A helix with acidic side chains at one end and an arginine farther along, flanked by a loop of mixed charge, asks a binder to match polar groups while covering the small nonpolar patches between them. That is the problem this site on dynein light chain from Eutreptiella gymnastica poses for a nanobody. The structures and binding effects described here are plausible, but all are computed rather than measured.

Target sequence: MASAVDKKEKEGENVTVTDRKATVIKSEMSEEMTANATRWCNQALDKCKEGTPNQEREIAKHVKEQFDKQYGATWHCGFGSNFGAHVTYEEGRFLLFNVGQYNLILWKHM

Starting nanobody: DVQLQESGGGLVQAGGSLRLSCAASGSSLDFYYVGWWRQAPGKEREFVARILLGSDTKLADSVKGRFTISIDSAENTLALQMNRLKPEDTAVYYCFAVLGGKYWGQGTQVTVSS

Here is the predicted structure of the unmutated complex.
Amino acid sequence: MASAVDKKEKEGENVTVTDRKATVIKSEMSEEMTANATRWCNQALDKCKEGTPNQEREIAKHVKEQFDKQYGATWHCGFGSNFGAHVTYEEGRFLLFNVGQYNLILWKHM
Amino acid sequence: DVQLQESGGGLVQAGGSLRLSCAASGSSLDFYYVGWWRQAPGKEREFVARILLGSDTKLADSVKGRFTISIDSAENTLALQMNRLKPEDTAVYYCFAVLGGKYWGQGTQVTVSS
């Protein structure tokens, strides 16, 4: 396969994102997927003001929707500062990482 | 709007060194996936090196011990230091990033003469 120049830029949009470090806790995703999850998480954090009702749910929704769009349905996402989770996931389709005071869990199943 | 621009290519004799740079606008390079790929005439583009999440570094086996990849956070530039160059390193070198999509630079030519 030729390495084509395949840009996923939104034409005419000014995309400025506050970049925040992600630390992987557990990943069974590709490096591309991990980088995209970090980017889309940072985008959502910029959009969701402190004090916004359902802030954490809206962040999870954004990341899930971007993954569905880019990689096909169906992805699931949890986002918050303190939670337990136990999920069944498809091989190679699990990520848990930390960004600041929050953790993001992302997986694909069914 | 993320854009990547390479510089530093040129002609060098075998055994010599070059330093490639990739300037980025629209995002900080330290936080995602950034790296270098190269394409020699008549061949597929191949992986050279990358940094993941600002700290996890990987190089292709063919360049380990000769090439070093780094980010200058203050200048927001990705660098590839290429030492002990061989004619087989001749290629167009592309800066590449993954940060909500895939982004490629225009490429910079490296030519290593015998």

Numbering runs sequentially along each chain, not by an antibody scheme. Each variant is built on and compared with the template, the best design so far.

L to F at position 52, in CDR2, improves predicted binding. The leucine rests against E31 of the target helix, and the phenylalanine also reaches T34, so the ring probably covers the helix better. Elsewhere, binder G26 gains a backbone hydrogen bond to target R39, and binder Y32 and Y33 pick up target A35 and E32, respectively. This variant becomes the template.

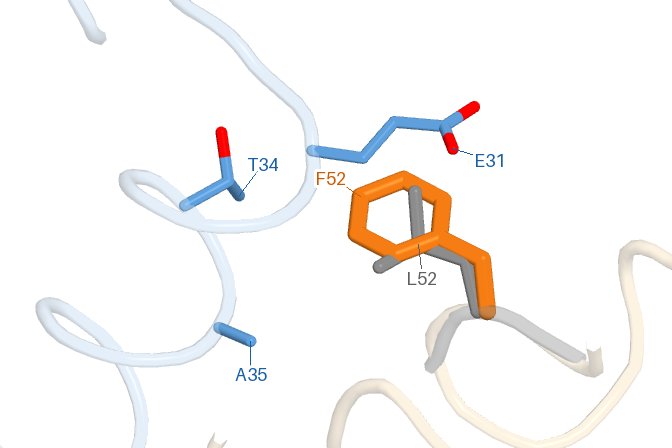
L to F at position 52 beside target E31, T34 and A35, with the old side chain gray, the new one orange and target residues blue. Here and below, any dashes link polar atoms that lie close in one sampled model; a bond that most other predictions lack is treated as absent in the text.

S to N at position 55 leaves predicted binding unchanged. Both side chains only graze target K21 from CDR2, so the amide apparently finds nothing new to do. The serine stays.

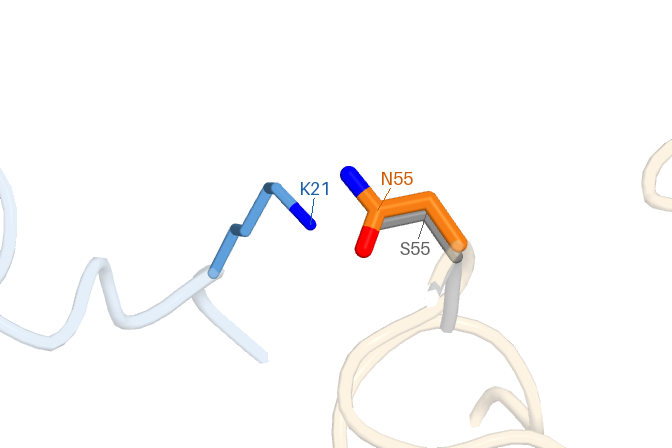
S to N at position 55, with target K21.

L to G at position 99, in CDR3, is expected to hurt badly. The leucine lies against target R39 and makes a backbone hydrogen bond to it, whereas the glycine variant cannot be placed reliably. Removing the side chain may both cost packing and loosen the loop.

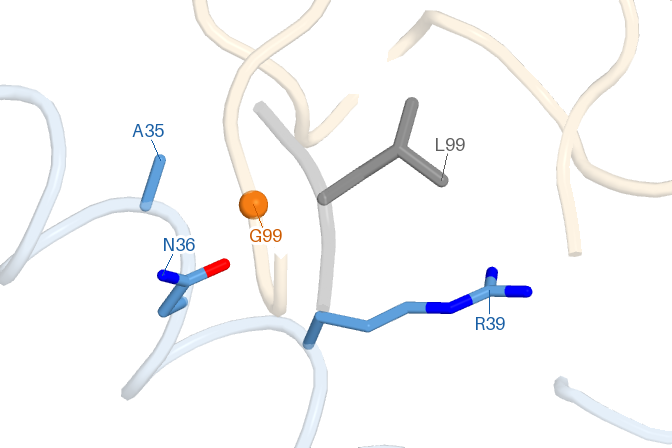
L to G at position 99, with target A35, N36 and R39.

F to T at position 96 ranks far lower. The phenylalanine only brushes target E32, so its contacts do not explain why the variant lacks a dependable pose. The ring may support the base of CDR3.

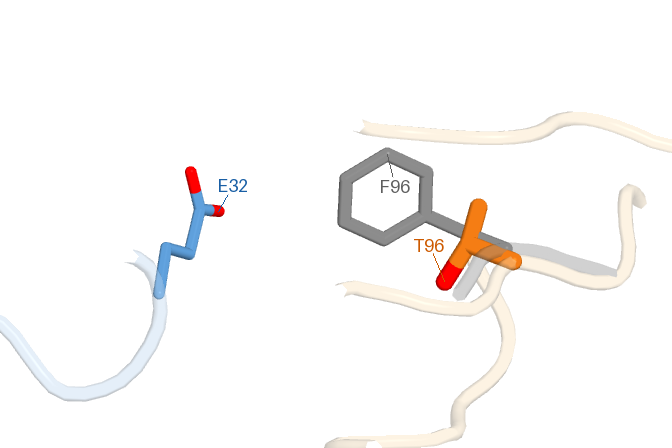
F to T at position 96, with target E32.

With S to H at position 28, in CDR1, the ranking holds about level. Either residue sits against target D19 and makes a backbone hydrogen bond to it, an arrangement seemingly indifferent to this swap. The template keeps serine.

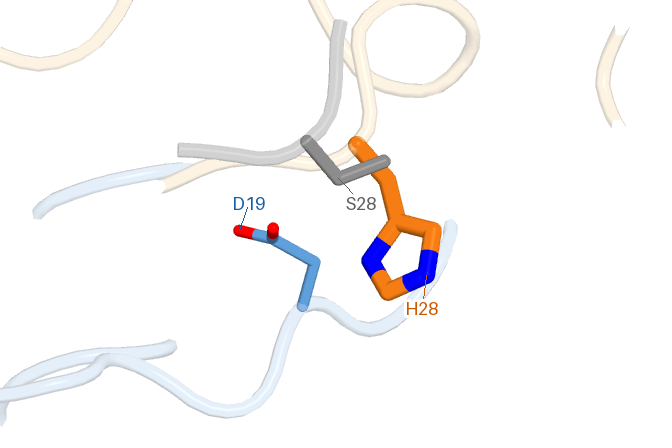
S to H at position 28, with target D19.

G to L at position 26 sharply reduces predicted binding. The glycine has a backbone hydrogen bond to target R39, and with leucine no convincing complex emerges. CDR1 may need glycine's small size or conformational freedom here.

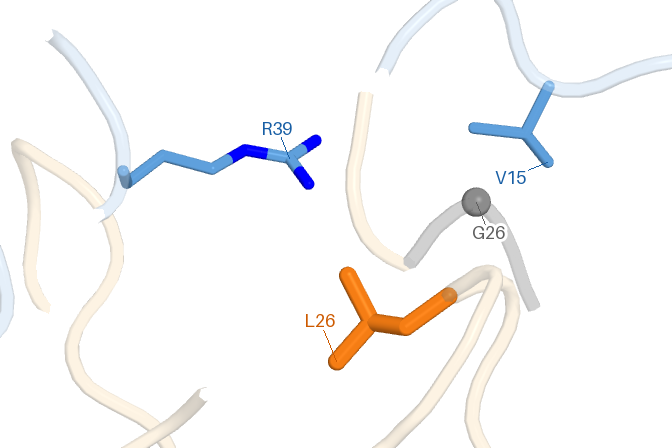
G to L at position 26, with target V15 and R39.

F to I at position 52 is predicted to diminish binding greatly. The ring that covers target E31 and T34 is gone, and the binder's placement becomes uncertain. Since leucine, of the same size, does support a pose, I suspect isoleucine's branching next to the backbone.

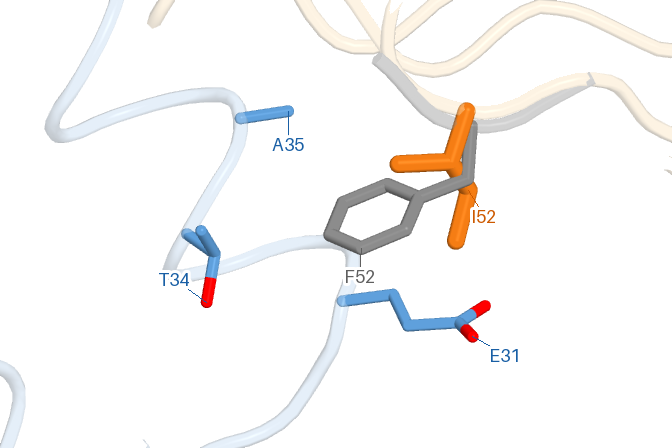
F to I at position 52, with target E31, T34 and A35.

G to I at position 100 ranks far below the template. The glycine makes a backbone hydrogen bond to target N36, bringing CDR3 close to the helix. The variant finds no clear pose, plausibly because a bulky side chain has no room.

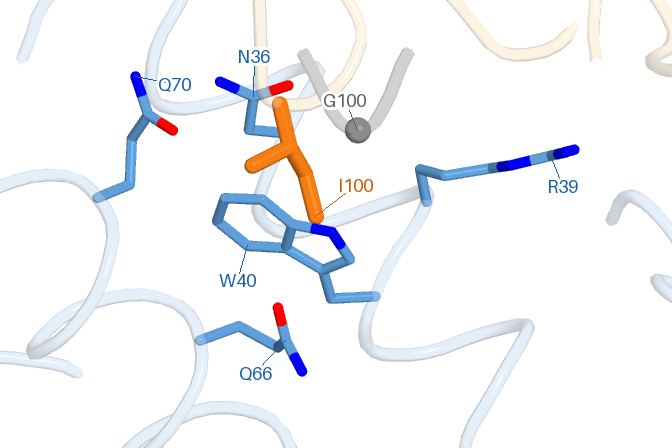
G to I at position 100, with target N36, R39, W40, Q66 and Q70.

G to D at position 100 is also expected to hurt severely. Aspartate could in principle pair with target R39, yet no trustworthy complex results. Similar losses with a greasy and a charged residue point to space or backbone geometry as the constraint.

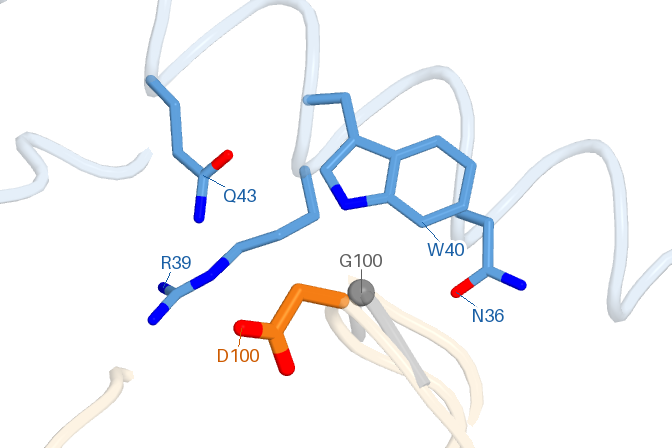
G to D at position 100, with target N36, R39, W40 and Q43.

K to R at position 102, in CDR3, is predicted to boost binding. Both residues form a salt bridge with target E32, but the flat guanidinium may meet the carboxylate more favorably. The gain comes even though binder G26 loses its bond to target R39 and binder Y33 its contact with E32. R102 joins F52 in the template.

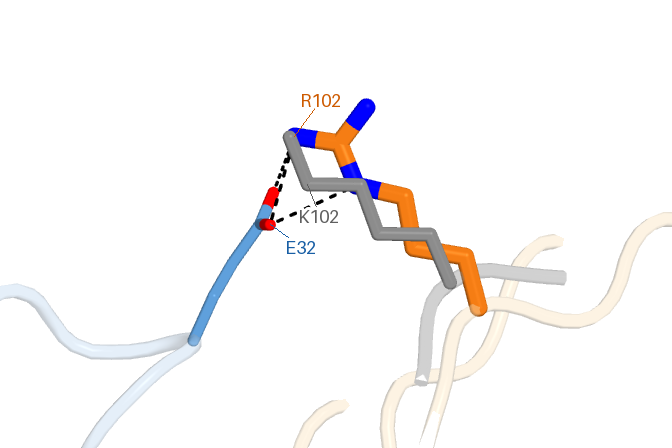
K to R at position 102, with target E32.

For Y to N at position 33, in CDR1, predicted binding is much reduced. The tyrosine leans on target E31, while the asparagine variant has no settled position. A short amide probably cannot replace the ring's broad surface.

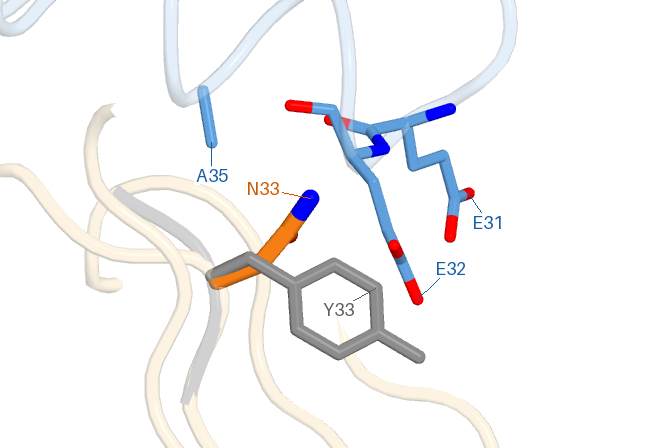
Y to N at position 33, with target E31, E32 and A35.

R to W at position 50, in CDR2, ranks much lower. The arginine forms a salt bridge with target E31, which a neutral indole cannot do. The variant's pose is uncertain, and lost charge, added bulk or both could be responsible.

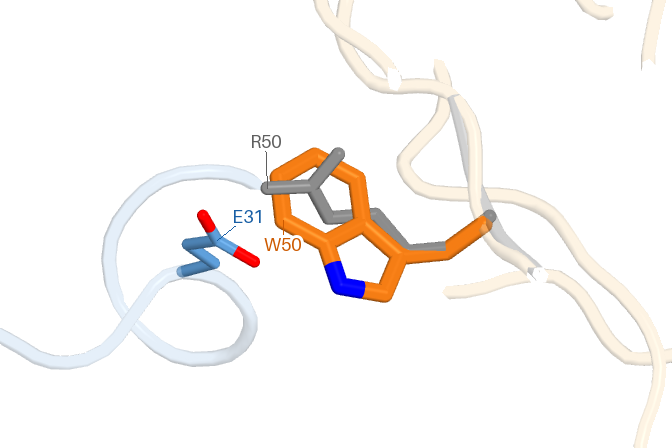
R to W at position 50, with target E31.

Together, Y to R at position 32 and Y to R at position 33 strongly diminish predicted binding. Binder Y32 hydrogen bonds to target D19 and N42 and nestles among D19, A35, T38 and R39, bridging loop and helix, while Y33 covers target E31. The arginine pair gives no credible complex. Flexible charged chains likely replace these rings poorly, though the two effects cannot be separated.

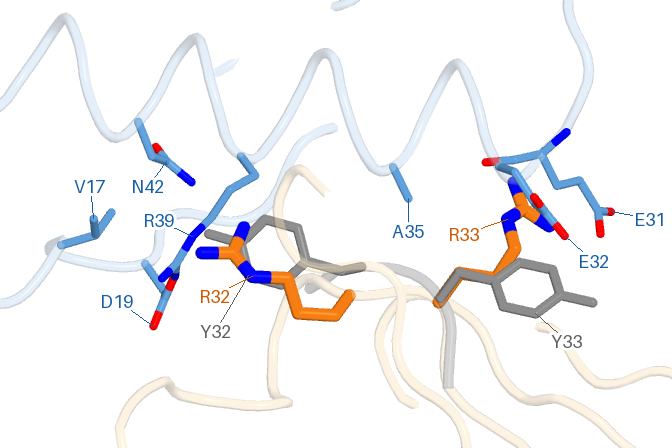
Y to R at positions 32 and 33, with target residues including D19, E31, R39 and N42.

F to N at position 31 makes little difference to predicted binding. The phenylalanine spreads over target D19, R20 and K21. The asparagine touches only D19 but hydrogen bonds to its backbone, apparently an even trade. The substitution is not kept.

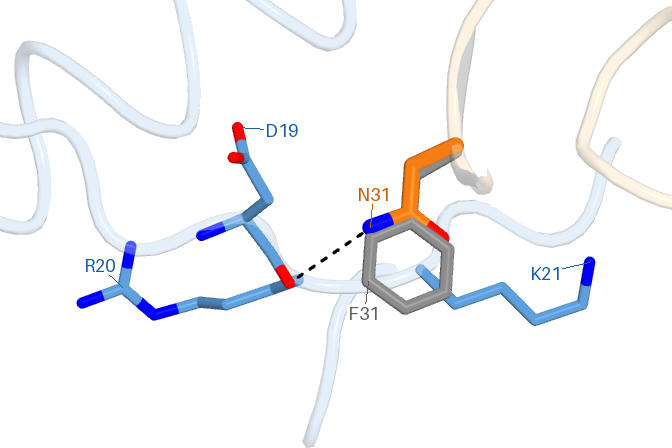
F to N at position 31, with target D19, R20 and K21.

S to N at position 28, combined with L to W at position 53, ranks far lower. The asparagine keeps serine's contacts with target D19. The template's leucine has a backbone hydrogen bond to target K21, whereas the tryptophan instead presses against K21, A22, V24 and T34. Binder S27 loses its hydrogen bond to target R39, while binder G26 and Y33 regain their earlier contacts. The indole may disturb the fit despite touching more surface, but neither substitution is tested alone.

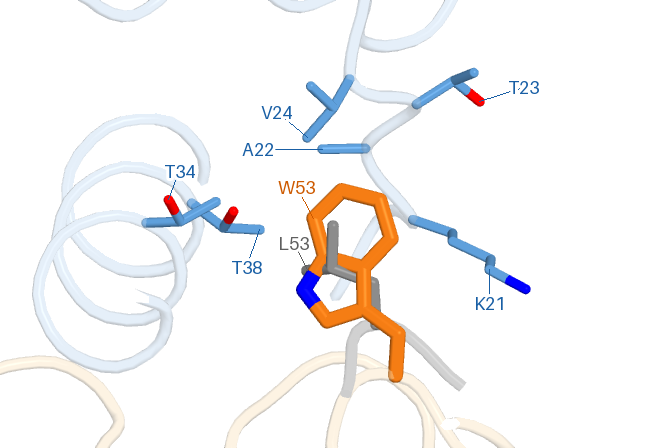
L to W at position 53, with target residues including K21, A22, V24 and T34.

Pairing G to L at position 100 with R to T at position 102 is expected to hurt greatly. It crowds the approach to target N36 in principle and removes the charge that pairs with target E32, and no reliable pose is found. The other variants at position 100 suggest that leucine could suffice, but threonine's share is unknown.

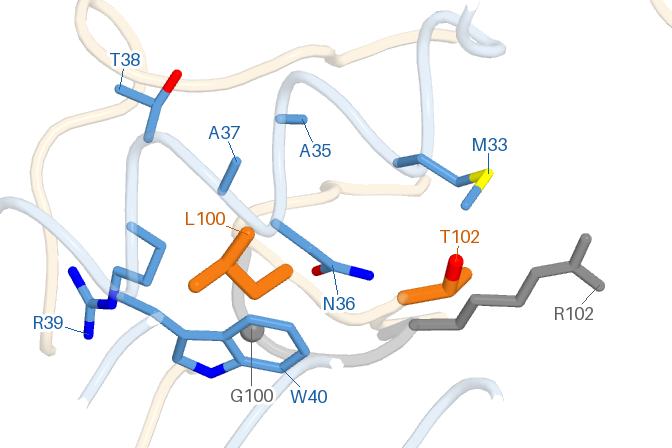
G to L at position 100 and R to T at position 102, with target residues including N36, R39 and W40.

With L to V at position 53, predicted binding falls steeply. Leucine's backbone hydrogen bond to target K21 does not by itself explain why the valine variant cannot be placed with confidence. Its shorter, branched shape may suit CDR2 poorly.

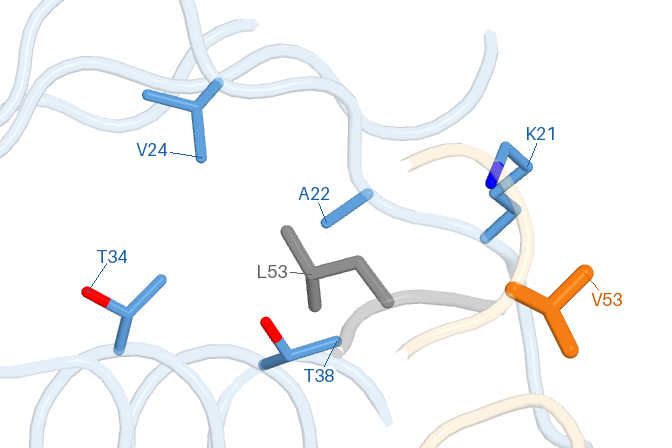
L to V at position 53, with target K21, A22, V24, T34 and T38.

F to G at position 31, together with D to S at position 56, greatly improves predicted binding. Glycine gives up the ring's packing on the target loop and only skims K21 and T38. Binder D56 sits near the like-charged target E31, whereas serine makes no lasting contact. The pose shifts, binder D30 gains a salt bridge with target K21, and binder G26 recovers its backbone hydrogen bond to target R39. Relief of repulsion and room for CDR1 to resettle are both plausible causes, and neither is isolated. Both substitutions are kept.

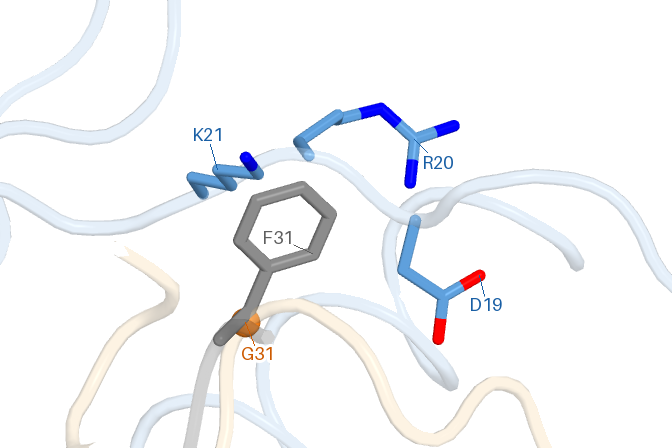
F to G at position 31, with target D19, R20 and K21.

The best design overall therefore carries G31, F52, S56 and R102. It ranks far higher than the starting nanobody, and its interface is modelled with confidence.

Final nanobody: DVQLQESGGGLVQAGGSLRLSCAASGSSLDGYYVGWWRQAPGKEREFVARIFLGSSTKLADSVKGRFTISIDSAENTLALQMNRLKPEDTAVYYCFAVLGGRYWGQGTQVTVSS

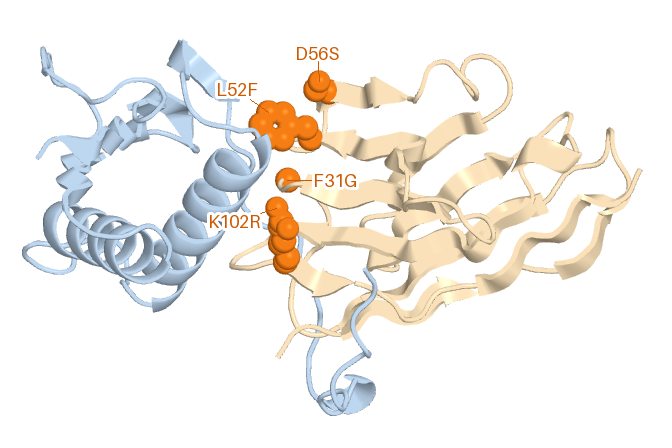
The final complex, with the target pale blue, the binder pale orange and the side chains that differ from the start as orange spheres.

The predictions favor a binder that meets the acidic end of the helix with positive charge: R50 for target E31, R102 for target E32, and probably no acid at position 56. They favor aromatic rings along the helix, with binder Y33 and F52 over target E31 and binder Y32 linking target D19 to N42. In CDR3 they favor leucine at 99 against target R39, followed by glycines at 100 and 101 making backbone hydrogen bonds to target N36. At the target loop, binder D30 pairs with K21, and position 31 needs no ring.

Binder positions 28 and 55 each tolerate the single polar substitution tried, without gain. The changes to avoid, on these predictions, are adding side chains at glycines 26 and 100, putting β-branched residues at 52 or 53, and giving up Y33, R50, F96 or L99. Extra contact area alone is no guarantee of a higher rank, and matched charge and loop shape appear to matter at least as much.